The site on this toxin from Rhodospirillales poses a problem of mixed chemistry. Its helices and strands expose hydrophobic side chains among charged ones, so a binder must cover the former while finding partners for any polar groups it buries.

Target sequence: MIYKTTRRADQDIIEIYLHGASTFGVDQAERYVEGMVAAFELLARNPQLARNRTEFDPPVRLHPYQSHMIAYVTRDDGILIIRVLHGRQAWERCLS

Starting minibinder, 94 residues: MKIKISENEEEYPMSPNFLKVLKKAAKVVEKAAKKNKKFRLELIDAVKGKVDSSGYLKGSDKKIENKIIDIFADAAEKDPSLSMLSPFLKKRKQ

Co-folded model of the target and the binder:
């Protein structure tokens, strides 16, 4: 089972790394993002770990990682990471 | 903010070189934040989820922004596995 990212998810990851580096330094930012990638790998091995949240359009699965939420969908060979957003409040703004 | 998935959404496998290039860019940002407390505090506010994350590069020193663009653009030119960084090639031409 594998994982892939959308372009927007990669932009989210870039922003998280750079903000972490400015705030906590490169070493801590690196550890944070390496842990996030490990979480992606866990989700790829367990695609249905998070329940499918139909309150979003389209429906997505949400898995917490530290101060972020990983939004993903299942694929035949793994998962697709859609977004990585800070806190639950960011996700509430996606509900109309 | 909306979550959107199109049927033609580009999907990128994770490249080990992606994290390496991010670290290069992160070192530039770390150095800038040490020199400019206002820059560092502005980024902390953005991380707290109160503003669009794309805004953390706005209001920073244009020289720092250009350094980041150059790092990502150079990587996209040299490494096909880093095609998610190809939009930075367009930004560098400005």
């Amino acid at each position: 089972m594998i994982y892939k990212t959308t372009r927007r998810a990669d932009q989210d990851i870039i922003e998280i790394y750079l903000h972490g580096a400015s705030t906590f330094g490169v070493d801590q930012a690196e550890r944070y993002v390496e842990g996030m990638v490990a979480a992606f790998e866990l989700l790829a091995r367990n695609p249905q770990l998070a329940r499918n949240r139909t309150e979003f359009d389209p429906p997505v699965r949400l898995h917490p990682y530290q101060s972020h939420m990983i939004a993903y969908v299942t694929r035949d060979d793994g998962i697709l990471i859609i977004r990585v957003l800070h806190g639950r409040q960011a996700w509430e703004r996606c509900l109309s | 903010m909306k979550i959107k998935i199109s049927e033609n959404e580009e999907e990128y496998p994770m490249s080990p070189n992606f994290l390496k290039v991010l670290k290069k860019a992160a070192k530039v940002v770390e150095k800038a934040a040490k020199k400019n407390k206002k820059f560092r505090l502005e980024l902390i506010d953005a991380v707290k989820g109160k503003v669009d994350s794309s805004g953390y590069l706005k209001g920073s020193d244009k020289k720092i922004e250009n350094k980041i663009i150059d790092i990502f653009a150079d990587a996209a030119e040299k490494d096909p596995s880093l095609s998610m960084l190809s939009p930075f090639l367009k930004k560098r031409k400005q």

All structures here were modeled, so every effect on binding is a prediction rather than a measurement. Each step changed the binder's best design so far, the incumbent.

## Step 1: Glu30, Leu43

Glu30 to Pro with Leu43 to Trp made predicted binding much worse. Glu30 had hydrogen-bonded to the backbone of target Val26, while Leu43 grazed target Ser22. The variant had no reliable placement; proline may have strained the binder's first helix.

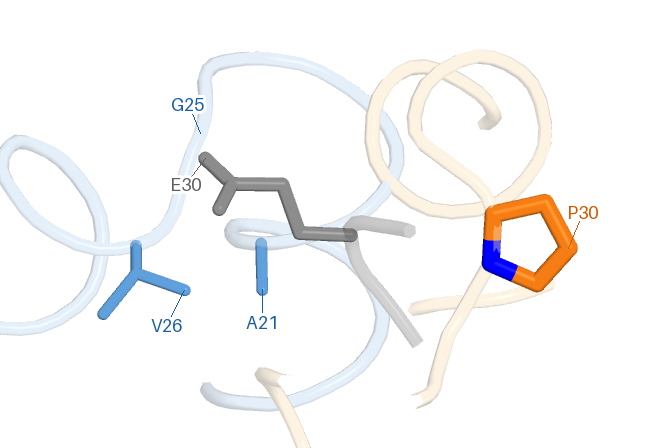
Glu30 to Pro, overlaid on the earlier pose near target Gly25 and Val26, with the old side chain gray, the new orange and target residues blue. In every panel, a dashed line is a polar contact in that particular model; the discussion ignores those that don't recur across predictions.

## Step 2: Ala46, Asp61, Pro87

Ala46 to Ile, Asp61 to Asn and Pro87 to Asp brought a large loss in predicted affinity. Only Pro87 had steadily touched the target, at Arg7. The resulting pose was too uncertain to reveal a cause.

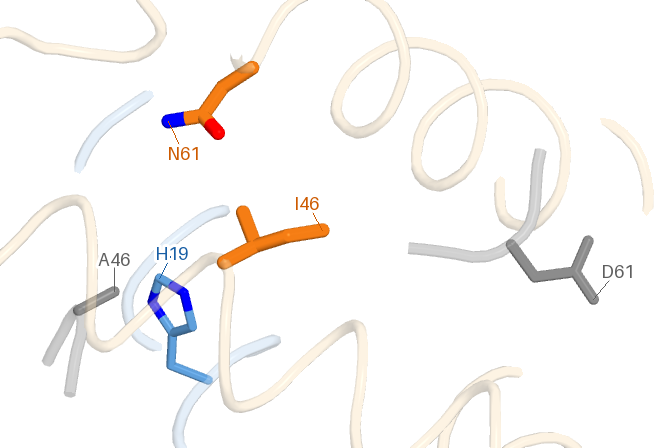
Asp61 to Asn and Ala46 to Ile, overlaid on the earlier pose with target His19.

## Step 3: Ala26, Ile68, Leu85

Ala26 to Ile, Ile68 to Arg and Leu85 to Ile likely left the binder far looser. Ala26 had rested against target Tyr17, where isoleucine might not fit. The other positions made little or no contact, and no dependable pose emerged.

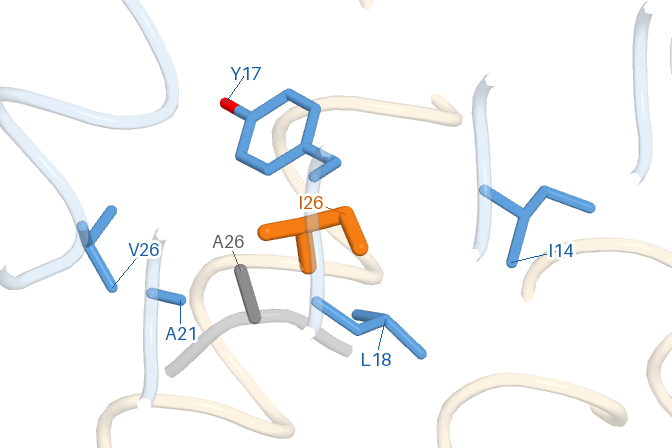
Ala26 to Ile, overlaid on the earlier pose near target Tyr17 and Ala21.

## Step 4: Leu22, Glu30, Lys48

With Leu22 to Val, Glu30 to Ala and Lys48 to Phe, the modeled binder badly underperformed the incumbent. The shorter Val22 kept target Tyr17 but lost Ile14, and Ala30 lacked the hydrogen bond to target Val26. The pose shifted, and Phe48's new contacts with target Gln11, Ile14 and Glu15 apparently could not compensate.

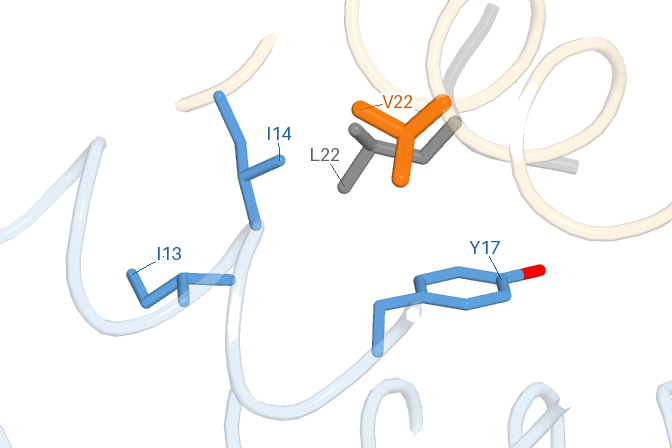
Leu22 to Val beside target Ile14 and Tyr17.

## Step 5: Ala25, Glu30, Ile44

Ala25 to Phe, Glu30 to Gln and Ile44 to Ser made computed binding much worse. Ala25 and Ile44 had only brushed the target. Crowding near target Leu18 or the loss of binder Glu30's charge might have mattered, but the pose was unresolved.

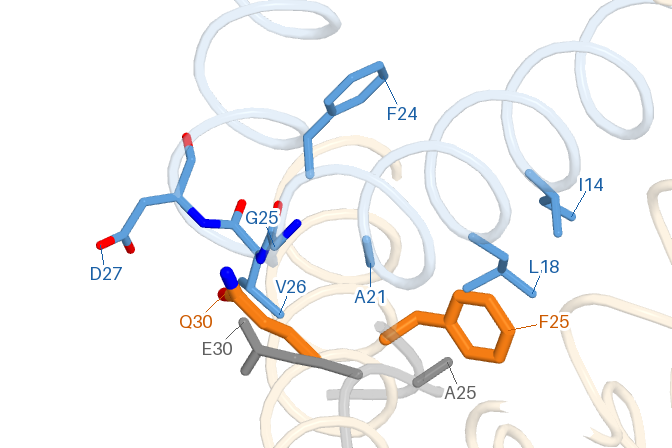
Glu30 to Gln and Ala25 to Phe, overlaid on the earlier pose near target Leu18 and Val26.

## Step 6: Leu22, Ala46, Ser53

Leu22 to Arg, Ala46 to Pro and Ser53 to Val cut predicted affinity sharply. Like valine, Arg22 kept target Tyr17 and lost Ile14, suggesting that leucine fitted this hydrophobic patch better. The binder shifted, pulling Tyr12 off target Thr6 and Arg7.

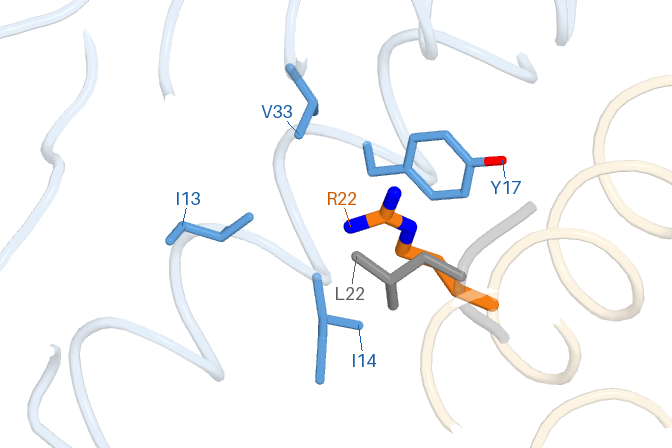
Leu22 to Arg beside target Ile14 and Tyr17.

## Step 7: Gly59, Ser60

Gly59 to Lys with Ser60 to Glu likely left affinity on par with the incumbent's. Neither position engaged the target before or after, which may explain the tolerance for charge. Neither change was kept.

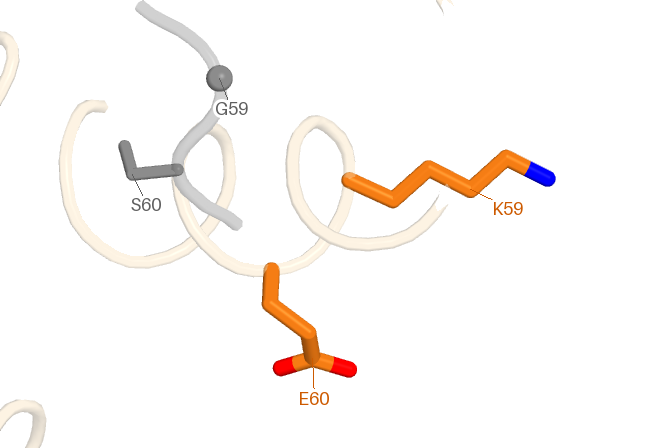
Gly59 to Lys and Ser60 to Glu, with no target residue nearby.

## Step 8: Ile3, Arg40, Val47

Given Ile3 to His, Arg40 to Ile and Val47 to His, the modeled binder fell far behind the incumbent. Ile3 had covered target Val60, and Arg40 had leaned on target Ser22. Histidine may have been too polar at position 3, though no trustworthy pose showed this.

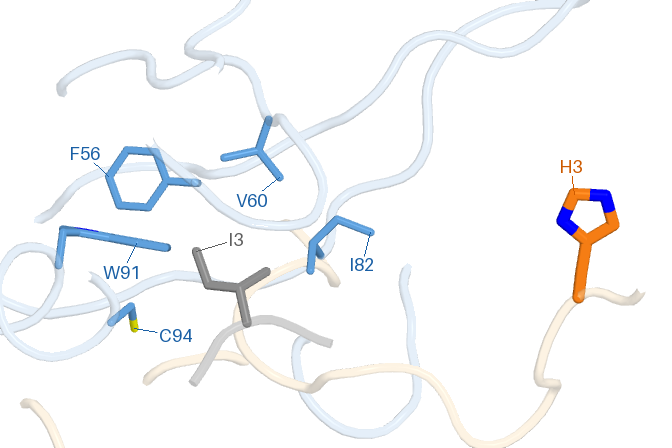
Ile3 to His, overlaid on the earlier pose near target Phe56 and Val60.

## Step 9: Glu30, Phe88

Glu30 to Asp with Phe88 to Leu made expected binding much worse. Asp30 kept the charge but lost the hydrogen bond to target Val26, merely skimming Ala21, so reach probably mattered. Position 88 stayed off the interface, although an effect on folding remained possible.

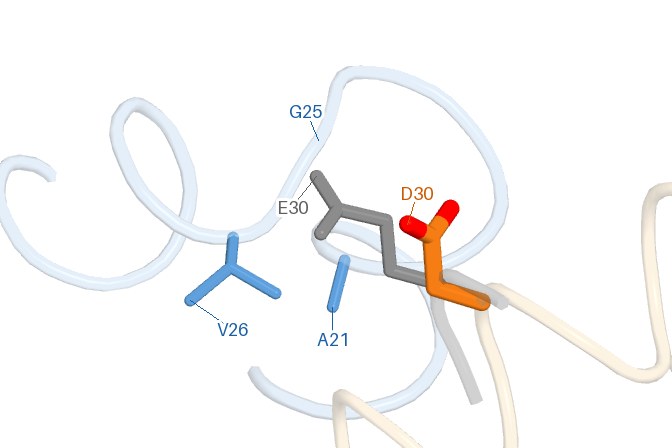
Glu30 to Asp near target Ala21, Gly25 and Val26.

## Step 10: Phe18, Lys23, Pro87

Phe18 to Tyr, Lys23 to Met and Pro87 to Lys produced a large predicted affinity loss. Phe18 had lain against target Asp10 and Ile14, and Lys23 had formed a salt bridge with target Glu30. Methionine could not replace that bridge, and Lys87 might have repelled target Arg7, but the placement was uncertain.

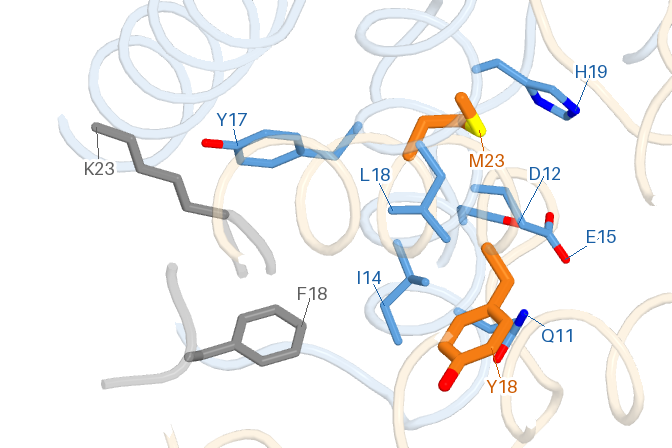
Phe18 to Tyr and Lys23 to Met, overlaid on the earlier pose with target Ile14 and Tyr17.

## Step 11: Glu9, Tyr12, Leu85

Glu9 to Arg, Tyr12 to Arg and Leu85 to Asn likely loosened binding greatly. Arg12 preserved backbone pairing with target Thr5 but lost tyrosine's contacts with Thr6 and Arg7. Although Asn85 reached target Arg7, added positive charge near that residue was plausibly unfavorable.

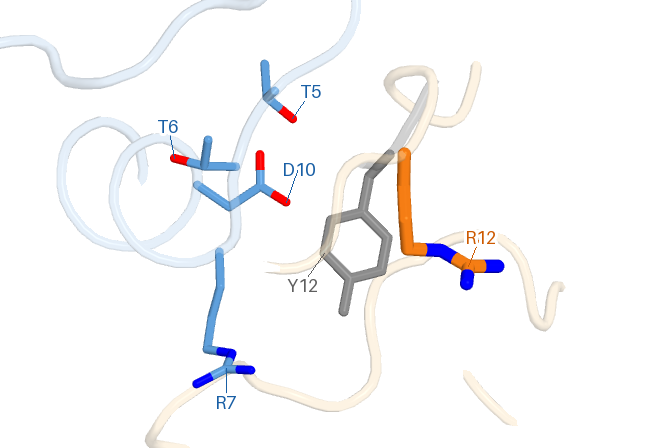
Tyr12 to Arg beside target Thr5, Thr6 and Arg7.

## Step 12: Tyr12, Ala25

With Tyr12 to Trp and Ala25 to Leu, the binder was predicted to trail the incumbent badly. No credible pose formed. Extra bulk may have crowded target Thr6 and Arg7, or Leu18.

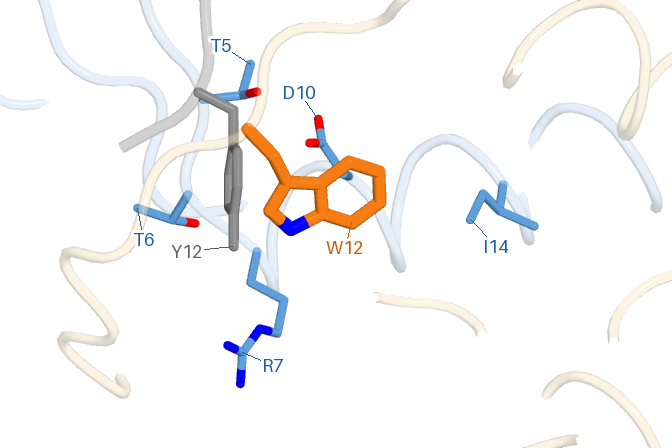
Tyr12 to Trp near target Thr5, Thr6 and Arg7.

## Step 13: Lys23, Ala25, Phe39

Lys23 to Leu, Ala25 to Val and Phe39 to Met made predicted binding much worse. The pose was again undetermined. These changes removed the charge facing target Glu30 and enlarged position 25, while Phe39 had made no lasting contact.

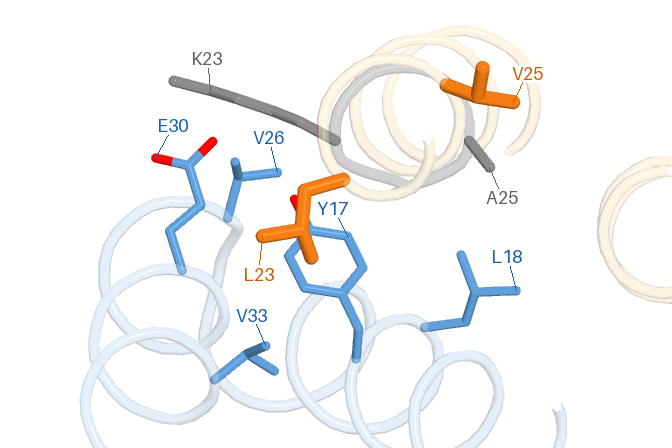
Lys23 to Leu and Ala25 to Val near target Leu18, Val26 and Glu30.

## Step 14: Leu43, Ala46

Leu43 to Ser with Ala46 to Ile gave a gain in predicted affinity and became the incumbent. Ser43 gave up a marginal contact. Unlike alanine, Ile46 nestled against target Arg7, Asp10, Gln11 and Ile14, and the backbones of binder Ile44 and Ile46 hydrogen-bonded to Gln11. Binder Ala25 and Leu41 also settled against target Leu18. Since Ile46 had appeared in step 2, its benefit probably depended on the accompanying changes.

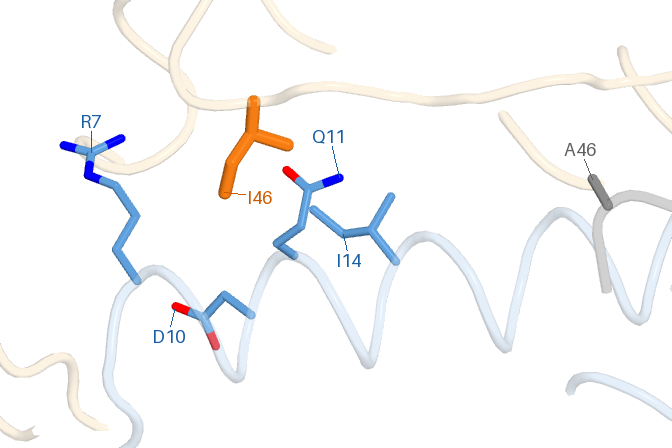
Ala46 to Ile against target Arg7, Asp10, Gln11 and Ile14, with the old binder overlaid.

## Step 15: Met14, Pro16, Ser60

Met14 to Phe, Pro16 to Glu and Ser60 to Ala likely matched the incumbent's affinity. Phe14 retained target Tyr3 and added Val37 without evident benefit, while the others stayed clear of the target. None was carried forward.

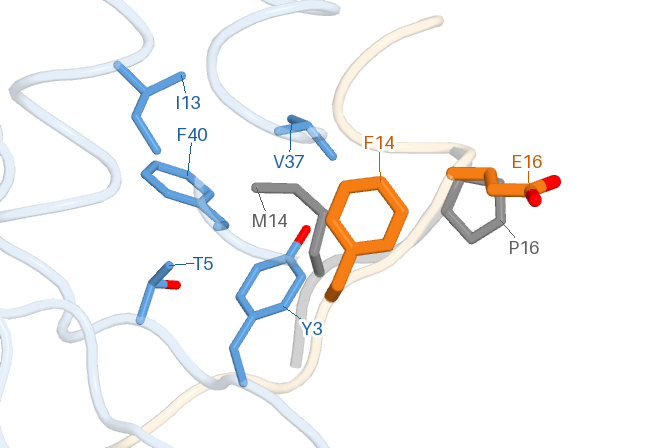
Met14 to Phe and Pro16 to Glu, with target Tyr3 and Val37.

## Step 16: Ala25, Glu30

With Ala25 to His and Glu30 to Gln, the modeled binder performed far below the incumbent. His25 left target Leu18 to hydrogen-bond with Tyr17, and Gln30 traded the backbone of target Val26 for Asp27. The pose moved, separating binder Leu22 from target Ile14, so the new bonds seemingly came at the expense of fit.

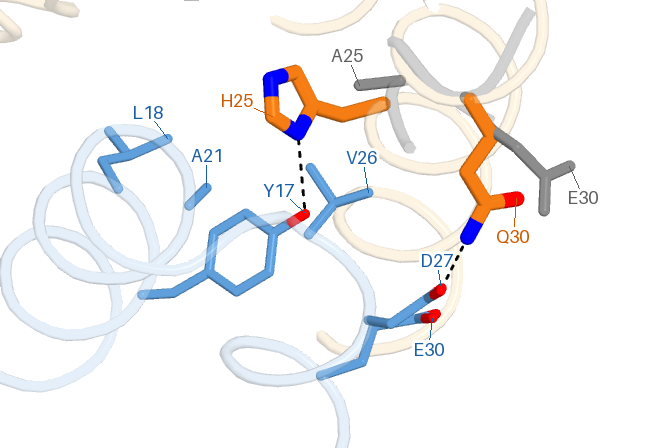
Glu30 to Gln and Ala25 to His near target Tyr17, Val26 and Asp27, with the old binder overlaid.

## Step 17: Ser53, Leu57, Pro87

Ser53 to Val, Leu57 to Ser and Pro87 to Asp made predicted binding better, and all were kept. Positions 53 and 57 stayed off the interface. Where proline had only grazed target Arg7, Asp87 formed a salt bridge, and Ile46's backbone bonded to that arginine too. Binder Glu10 and Tyr12 lost their polar bonds to it. This exchange plausibly helped, though Asp87 was never tested alone and had not rescued step 2.

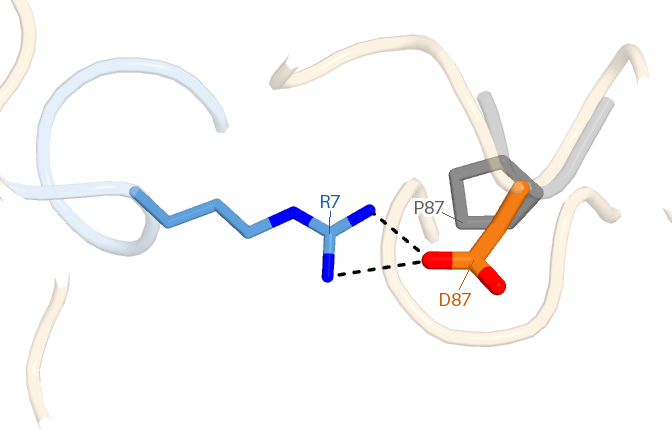
Pro87 to Asp beside target Arg7.

## What the target wants

The best design came from step 17 and combined Ser43, Ile46, Val53, Ser57 and Asp87. It had a confidently modeled interface and was predicted to bind far better than the start.

Final sequence: MKIKISENEEEYPMSPNFLKVLKKAAKVVEKAAKKNKKFRLESIDIVKGKVDVSGYSKGSDKKIENKIIDIFADAAEKDPSLSMLSDFLKKRKQ

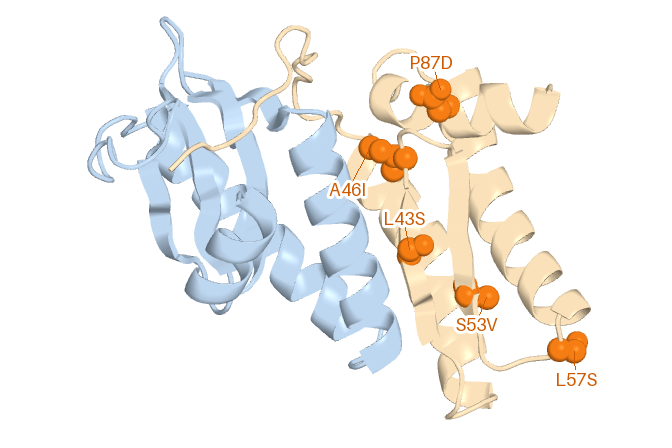
The final complex, target pale blue and binder pale orange, with changed side chains as orange spheres.

Because changes came in groups, individual preferences remained inferences. The predictions favored hydrophobic cover from binder Phe18 and Leu22 over target Ile14, Ile46 beside target Gln11, and Ile3 over target Val60. Small alanines at binder positions 25 and 26 suited target Leu18 and Tyr17.

The favored polar anchors were binder Tyr12 along target Thr5 to Arg7, Lys23 opposite target Glu30, Asp87 opposite target Arg7, and a glutamate at position 30 long enough to reach target Val26's backbone. The predictions argued against enlarging positions 25 and 26, replacing Leu22 or Tyr12, neutralizing Lys23, shortening or neutralizing binder Glu30, and bringing positive charge near target Arg7.